The target is a transcriptional regulator of the ArsR family, or possibly one domain of it. The site in question combines helical surface, a short loop and neighbouring strands, and the binder is a nanobody. All structures and binding outcomes here come from computation, and none has been measured in an experiment.

Target sequence: MEKEVKVLKALAHPIRLKIIKKLSHGELCVCKLSEDVEFTQSNLSQHLRILKDAEILKARKEGMWTYYSITNNKILDIISMIENLK

Starting nanobody: EVQLLESGGGLVQPGGSLRLSCAASGRTSGIVFMAWFRQAPGKERELVSEINRKGRTNYADSVKGRFTISRDNSKNTLYLQMNSLKPEDTAVYYCNALQFGPDDDISYWGQGTLVTVSS

Computed backbone of the complex, before any changes:
């Protein structure tokens, strides 16, 4: 129950949904994620932390950059089902 | 490790101008945002301006139209052009860089440079 609530809380933000959608096609470096005009220093760091803490995203370092990816693609199915609610 | 070295602070009369510089060195890879903060005596540190890798900027309302942040990626240097200075701008100005990491994000801070605006 606690994990499910944590995941639902992490999804309940338009910026976090946008981040997940950007990663739907694969891993991206934080440099690429940060290019979106909606992200400021404080909000990007905070949102990525929330998504990592909920285990929706994972991060790895390669060379000079940190890369983010979706931990389990079933999260995309959940988001799609929500989008299809009528 | 990232080292930030500020310069350009000083004493200036109201209406004057100063240009602050911040040289970044070390493992500067992974820095996505750079910023200027300031702390006036007896007050909390506040954001003055920030800039991302593509050059998008944000400013505190109190400095809009008077201050301009910019960066030179080839020199790893951040600038703050401060025009039309007011006594209220008196503060220690700090350079800041945010580096994203796999476990934790790390903020780096310079030692600060004092700006005093007085007649």
């Amino acid at each position: 129950m606690e994990k499910e609530v944590k995941v639902l809380k992490a999804l309940a933000h338009p910026i976090r949904l946008k981040i997940i959608k950007k990663l739907s096609h694969g891993e991206l470096c934080v440099c690429k994620l940060s290019e979106d005009v909606e992200f400021t220093q404080s909000n990007l760091s905070q949102h990525l932390r929330i998504l990592k803490d909920a285990e929706i995203l994972k991060a790895r370092k390669e060379g000079m950059w940190t890369y983010y990816s979706i931990t389990n693609n079933k999260i995309l199915d959940i988001i799609s089902m929500i989008e299809n609610l009528k | 490790e990232v080292q930030l070295l500020e310069s350009g602070g000083g004493l200036v009369q109201p209406g004057g101008s100063l240009r602050l510089s911040c040289a970044a060195s070390g493992r500067t890879s992974g820095i996505v945002f750079m910023a200027w903060f300031r702390q006036a005596p007896g007050k909390e540190r506040e954001l003055v301006s920030e800039i991302n890798r593509k050059g998008r900027t944000n400013y505190a309302d109190s400095v809009k139209g008077r201050f301009t942040i910019s960066r030179d990626n080839s020199k790893n240097t951040l600038y703050l052009q401060m025009n039309s200075l007011k006594p209220e701008d008196t503060a220690v100005y700090y350079c800041n860089a945010l580096q994203f990491g796999p476990d934790d994000d790390i903020s780096y801070w310079g030692q600060g440079t004092l700006v005093t605006v007085s007649s």

Positions are numbered sequentially along each chain, not by an antibody scheme. Each candidate is built from, and compared with, the reference, meaning the best design so far. The first reference is the starting nanobody, which the prediction cannot place on the target with confidence.

In this binder, G101E is predicted to boost binding greatly. With glycine at this CDR3 position there is no reliable pose. The glutamate lies against target K61 and forms a salt bridge with it, while its backbone hydrogen-bonds to target K52. Pairing an acid with this basic patch probably helps fix the loop in place. This candidate becomes the reference.

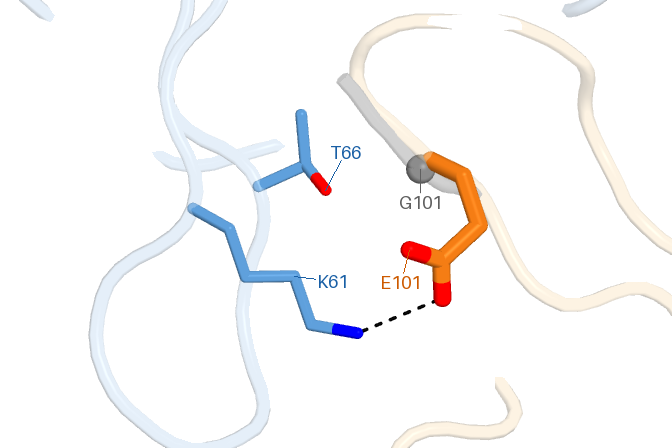
G101E beside target K61 and T66, with the old side chain in gray, the new one in orange and target residues in blue. These views use one predicted model apiece and draw its polar contacts as dashes; the text follows the consensus of the predictions, so the two can differ.

Carrying F33V and R53Y, the modelled complex appears far less stable than the reference. Binder F33, in CDR1, had rested on target S34, T40 and Q41, and binder R53, in CDR2, on target W65. The candidate has no dependable pose. Valine may be too small to replace the ring, but the mutations cannot be judged separately, and neither is kept.

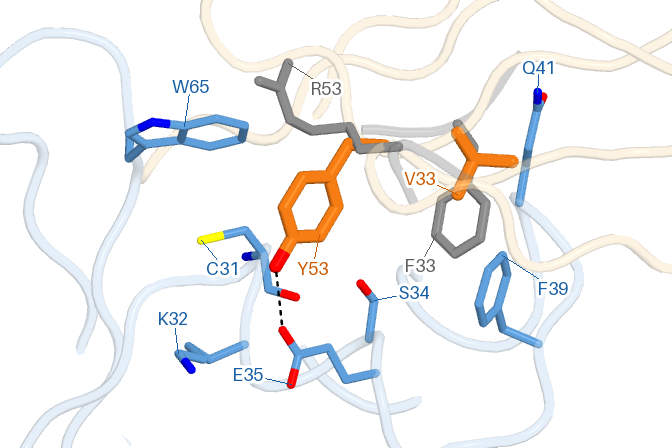
F33V and R53Y, with target residues including S34, Q41 and W65.

The variant with F33G and E101G is expected to lose a great deal of affinity. It removes both the ring lying on target S34, T40 and Q41 and the salt bridge to target K61, and the pose becomes uncertain. Since the starting design also lacks a settled pose with glycine at 101, that reversion might be enough to explain the loss.

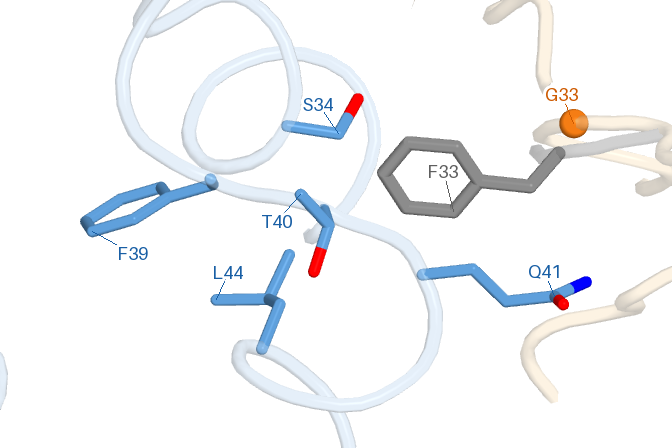
F33G, with the variant laid onto the earlier design's pose, near target S34, T40, Q41 and L44.

According to the prediction, R56S makes the binder about as good at holding the target as before. The CDR2 arginine hydrogen-bonds to the backbone of target D36 and leans on target V37, whereas serine only grazes V37. Those contacts seem dispensable in this setting, but with no gain the reference retains R56.

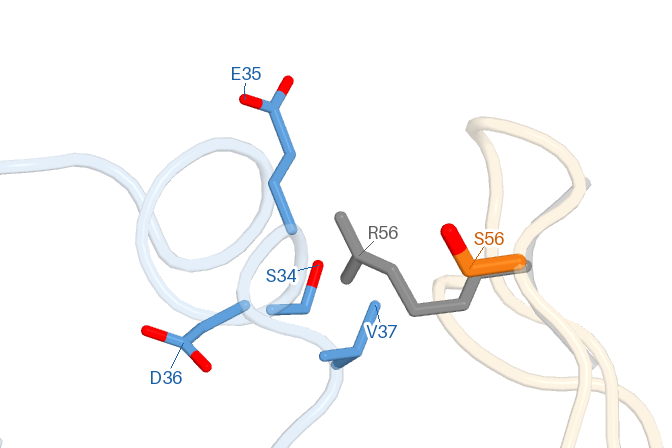
R56S next to target S34, E35, D36 and V37.

Predicted affinity for the variant with V32A and R53W goes up. In CDR1, alanine gives up the valine's packing on target W65 and just brushes it and target S34. In CDR2, tryptophan keeps the arginine's contact with W65 and adds target M64, although binder E101 stops packing on target K61. A broad indole plausibly suits this nonpolar patch, and the smaller alanine may make room for it. The pair enters the reference together.

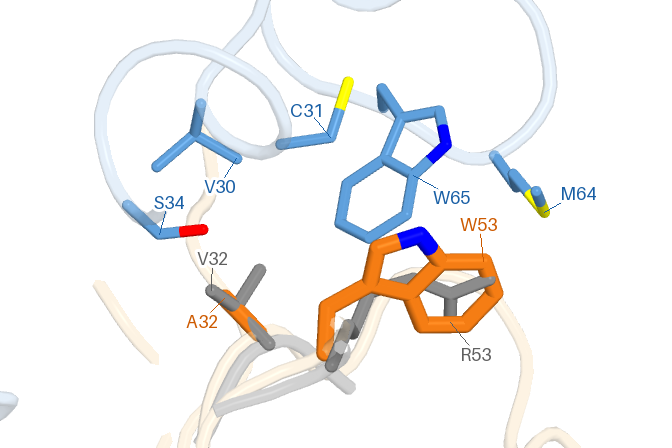
R53W and V32A, with target V30, C31, S34, M64 and W65.

Relative to the reference, S29P with F100E is likely to be very detrimental to binding. Proline in CDR1 loosens the serine's contact with target M64. In CDR3, F100 had packed on target V30, L44, S45 and L48; glutamate keeps V30 and the backbone bond to target T66 and hydrogen-bonds to target S45 and Y68, but leaves both leucines. Elsewhere, binder G30 gains a backbone bond to M64 and binder E101 packs on target K61 again, while binder R56 loses its bond to target E35. Putting a charge in a hydrophobic pocket is the probable cost, though the proline may contribute.

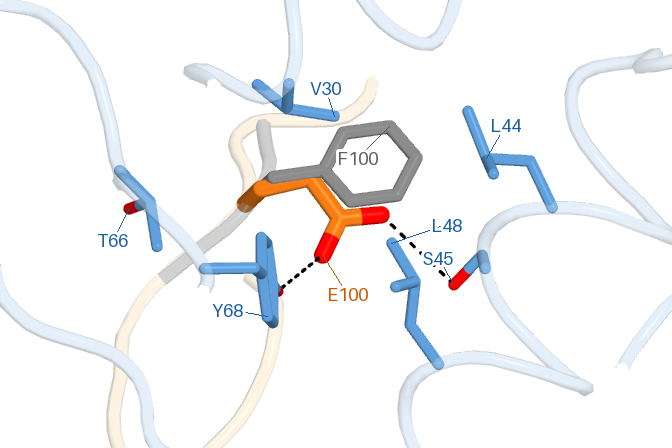
F100E among target V30, L44, S45, L48, T66 and Y68.

In this binder, F33G alone reduces predicted binding sharply. The phenylalanine covers target S34, T40, Q41 and L44, and without it no convincing pose is found. Binder E101 is still present, so the loss belongs to position 33, whose ring appears to be an anchor.

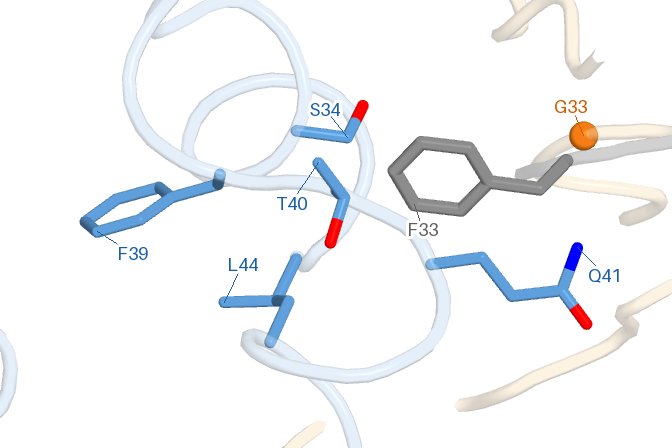
F33G, with the variant placed on the earlier design's pose, beside target S34, F39, T40, Q41 and L44.

With F33Y and P102L, the predicted complex looks much less stable than the reference. The binder again cannot be placed reliably. Besides the contacts of F33, it had those of CDR3 P102, which sits on target A59, R60, K61 and T66 and makes a backbone bond to target K52. The added hydroxyl may not fit, or leucine may relax a loop that proline held in shape; either could be responsible.

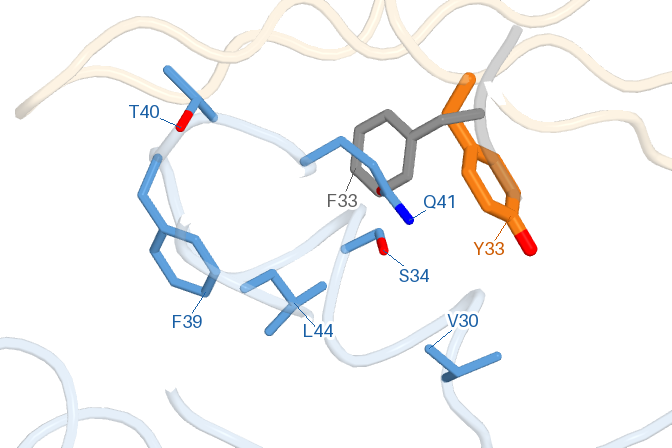
F33Y, with target V30, S34, F39, T40, Q41 and L44.

The variant with N58H and D103G is expected to gain affinity. Histidine in CDR2 settles against target T40, which asparagine scarcely reached. Glycine in CDR3 preserves the backbone bond to target K52, so that bond does not need the aspartate side chain. Binder E50 also comes to pack on target Q41, and binder E101 on target K61. Fuller packing and a more pliable loop are both possible causes, and both mutations are carried forward.

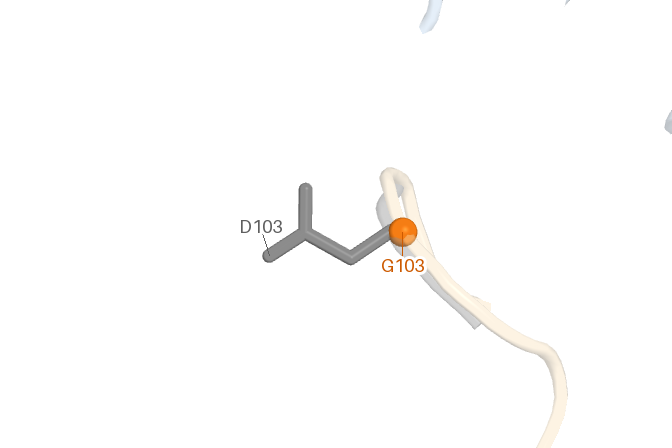
D103G, with no target residue near enough to be drawn.

According to the prediction, G30V with G55N leaves the binder much worse at holding the target. Binder G30, in CDR1, lightly touches target M64 and W65, whereas the valine has no lasting contact; position 55, in CDR2, has none before or after. Other contacts give way: binder F33 with target T40, binder N52 with the backbone of target S34, and binder R56 with target V37. This suggests a change in loop shape, since glycine allows backbone angles that other residues resist.

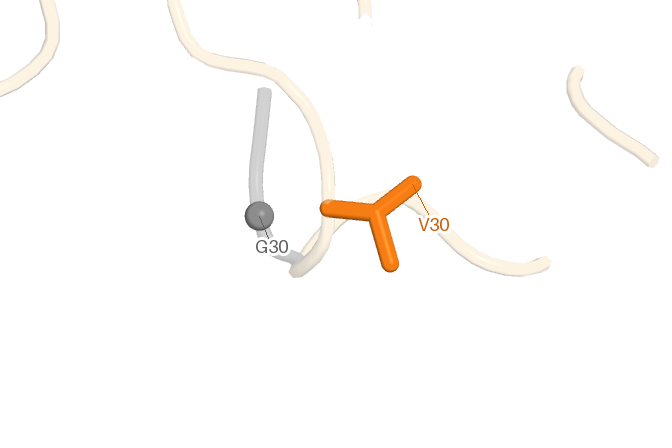
G30V, with the old binder laid onto the new pose and no target residue close enough to draw.

Predicted affinity goes down for R56S combined with G103D. In this reference, binder R56 hydrogen-bonds to the backbone of target S34, E35 and D36 and rests on V37, and serine retains only a faint contact with V37. Aspartate keeps the backbone bond to target K52, but binder E50 no longer packs on target Q41. R56S was neutral earlier, so either the arginine now matters more or restoring the aspartate carries the cost.

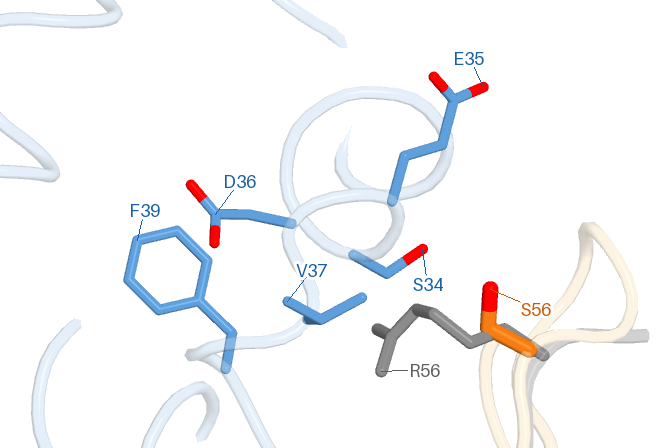
R56S alongside target S34, E35, D36, V37 and F39.

L98Y with F100Y, both in CDR3, is likely to be detrimental to binding relative to the reference. Binder Y98 extends the leucine's contact with target Q41 to S45. Binder Y100 keeps the phenylalanine's contacts and adds a hydrogen bond to the Q41 backbone. However, hydrogen bonds disappear from binder N96 to target Q41, binder D105 to target S45, and binder R56 to target E35. The larger side chains seem to gain contacts at their neighbours' expense.

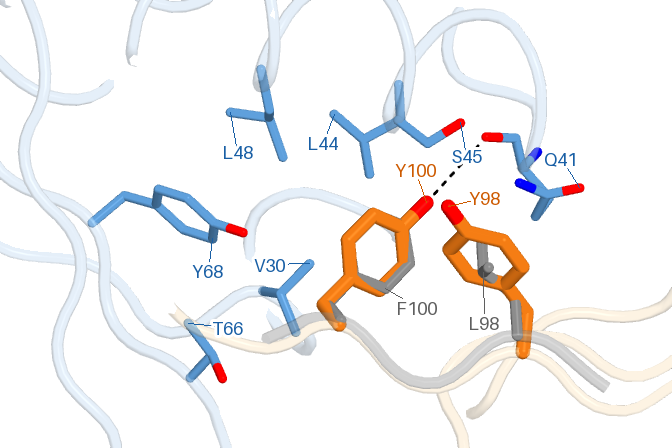
F100Y and L98Y, with target residues including Q41, L44, S45 and L48.

In this binder, G55N by itself is predicted to reduce binding. Neither residue touches the target consistently, so contacts do not explain the result; the CDR2 turn may simply prefer glycine. The drop is smaller than when G30V accompanied it, which suggests that G30V adds a penalty.

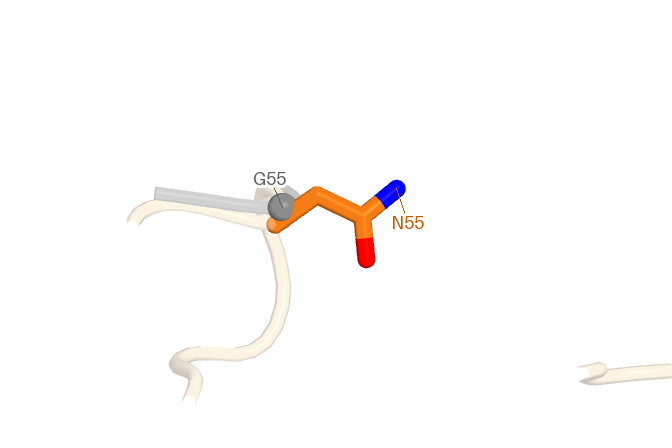
G55N, with no target residue within drawing range.

Carrying F33H and R56S, the computed complex appears far less stable than the reference. No trustworthy pose remains to support the packing of binder F33 or the bonds from binder R56 to the target backbone. Earlier R56S candidates kept their pose, so suspicion falls on histidine, a smaller and more polar ring, though it is not tested alone.

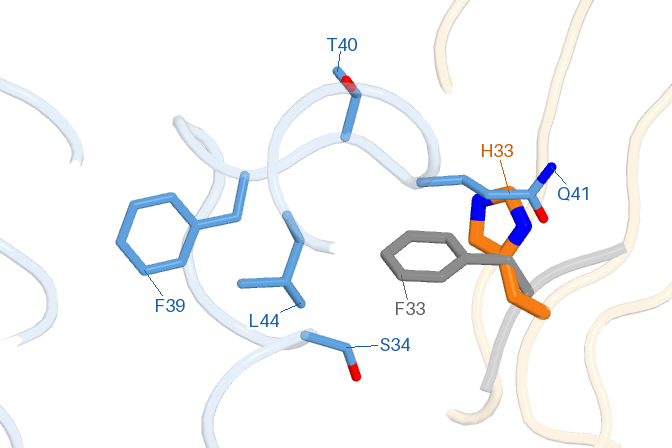
F33H, with the variant overlaid on the earlier design's pose, near target S34, T40, Q41 and L44.

The I31M variant is expected to lose affinity. Isoleucine and methionine at this CDR1 position both merely skim target W65, so the contacts offer no explanation. The branched isoleucine may support the loop better than a flexible methionine.

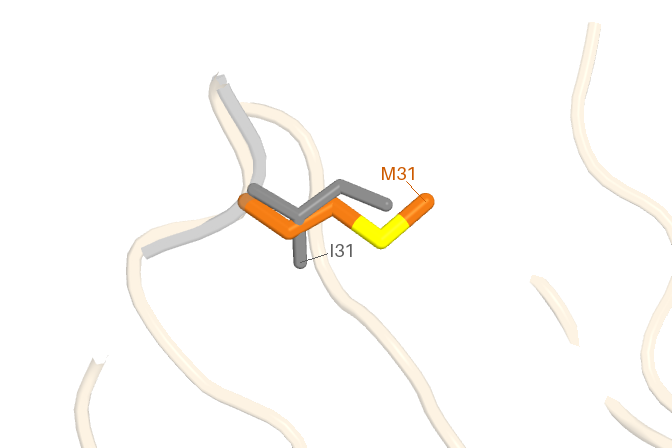
I31M, with no target residue close enough to appear.

According to the prediction, I31V with A32V makes the binder worse at holding the target. Binder position 31 stays in marginal contact with target W65. At 32, valine packs on W65 in place of the alanine's light touches on target V30, S34 and W65. That closer contact brings no net benefit, perhaps because valine crowds binder W53, or because position 31 prefers isoleucine.

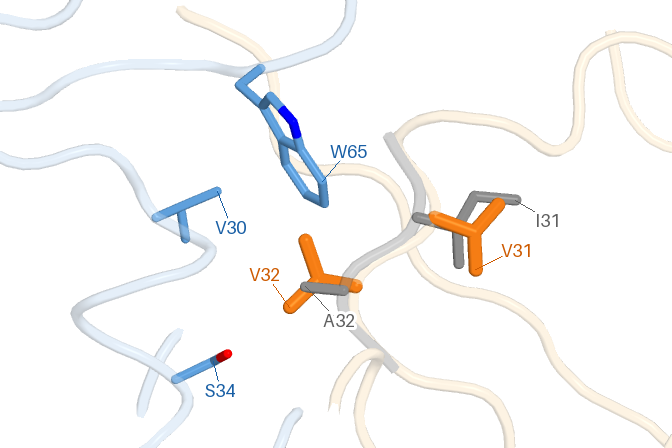
A32V and I31V, with target V30, S34 and W65.

Predicted affinity for the variant with S29K and L98N falls steeply. Binder S29 had lain against target M64 and binder L98 against target Q41, and the candidate has no well-defined pose. Lysine brings bulk and charge next to a methionine, while asparagine removes nonpolar packing surface. Their effects cannot be separated.

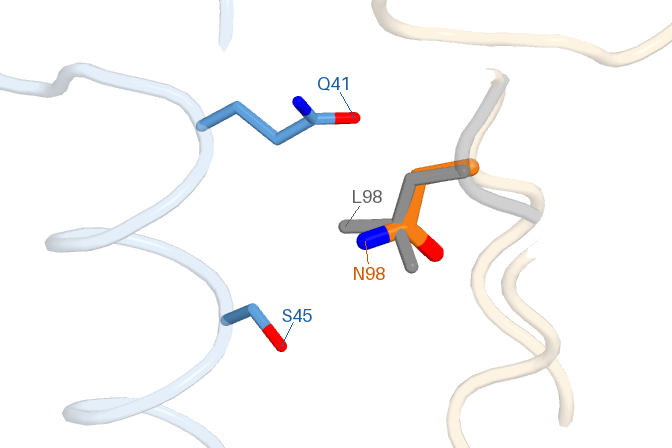
L98N beside target Q41 and S45.

A32V with W53R is likely to be detrimental to binding compared with the reference. Both restored residues pack on target W65, but the tryptophan's packing on target C31 and its hydrogen bond to that residue's backbone are gone, as is the bond from binder R56 to target E35. This reversal agrees with the earlier predicted gain from alanine and tryptophan as a pair, without showing which matters more.

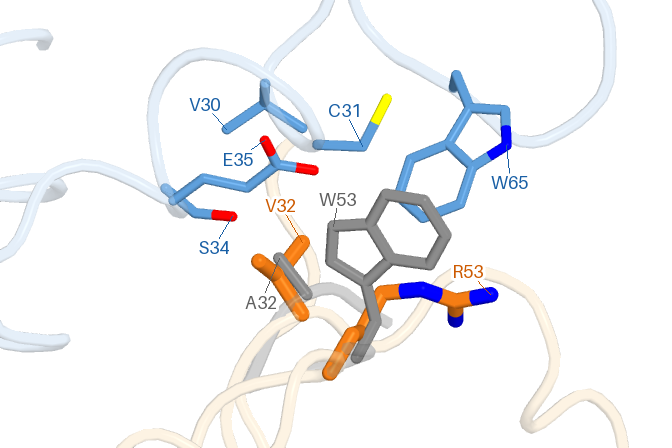
W53R and A32V, with target V30, C31, S34, E35 and W65.

The best design overall carries V32A, R53W, N58H, G101E and D103G. Its predicted binding is far better than that of the start, and its modelled interface is moderately confident.

Final nanobody: EVQLLESGGGLVQPGGSLRLSCAASGRTSGIAFMAWFRQAPGKERELVSEINWKGRTHYADSVKGRFTISRDNSKNTLYLQMNSLKPEDTAVYYCNALQFEPGDDISYWGQGTLVTVSS

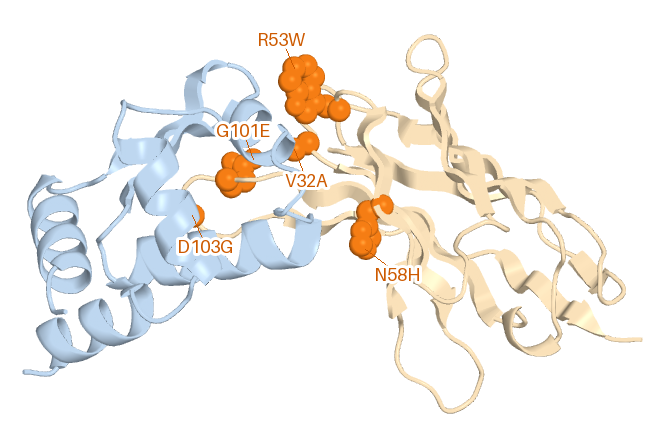
The whole final complex, with the target in pale blue, the binder in pale orange and side chains that differ from the start as orange spheres.

For this target, the predictions favor phenylalanine at binder 33, over target S34, T40, Q41 and L44, and glutamate at binder 101, paired with target K61. Single mutations support both choices. Combined mutations point to a second phenylalanine at binder 100, in the pocket lined by target V30, L44 and L48, flanked by L98 and P102. They also favor tryptophan at 53 with alanine at 32, against target C31 and W65, and histidine at 58, on target T40, together with glycine at 103. Around these, the model has CDR3 backbone bonds to target K52 and T66, and binder R56 bonding to the backbone of target S34 through D36, though the arginine's own value is uncertain.

The predictions argue against removing the ring at binder 33 and, less firmly, against polar substitutes there or at 100, or extra bulk near target Q41 and S45. They also favor leaving binder G30, I31 and G55 alone, even though these residues make little or no contact with the target.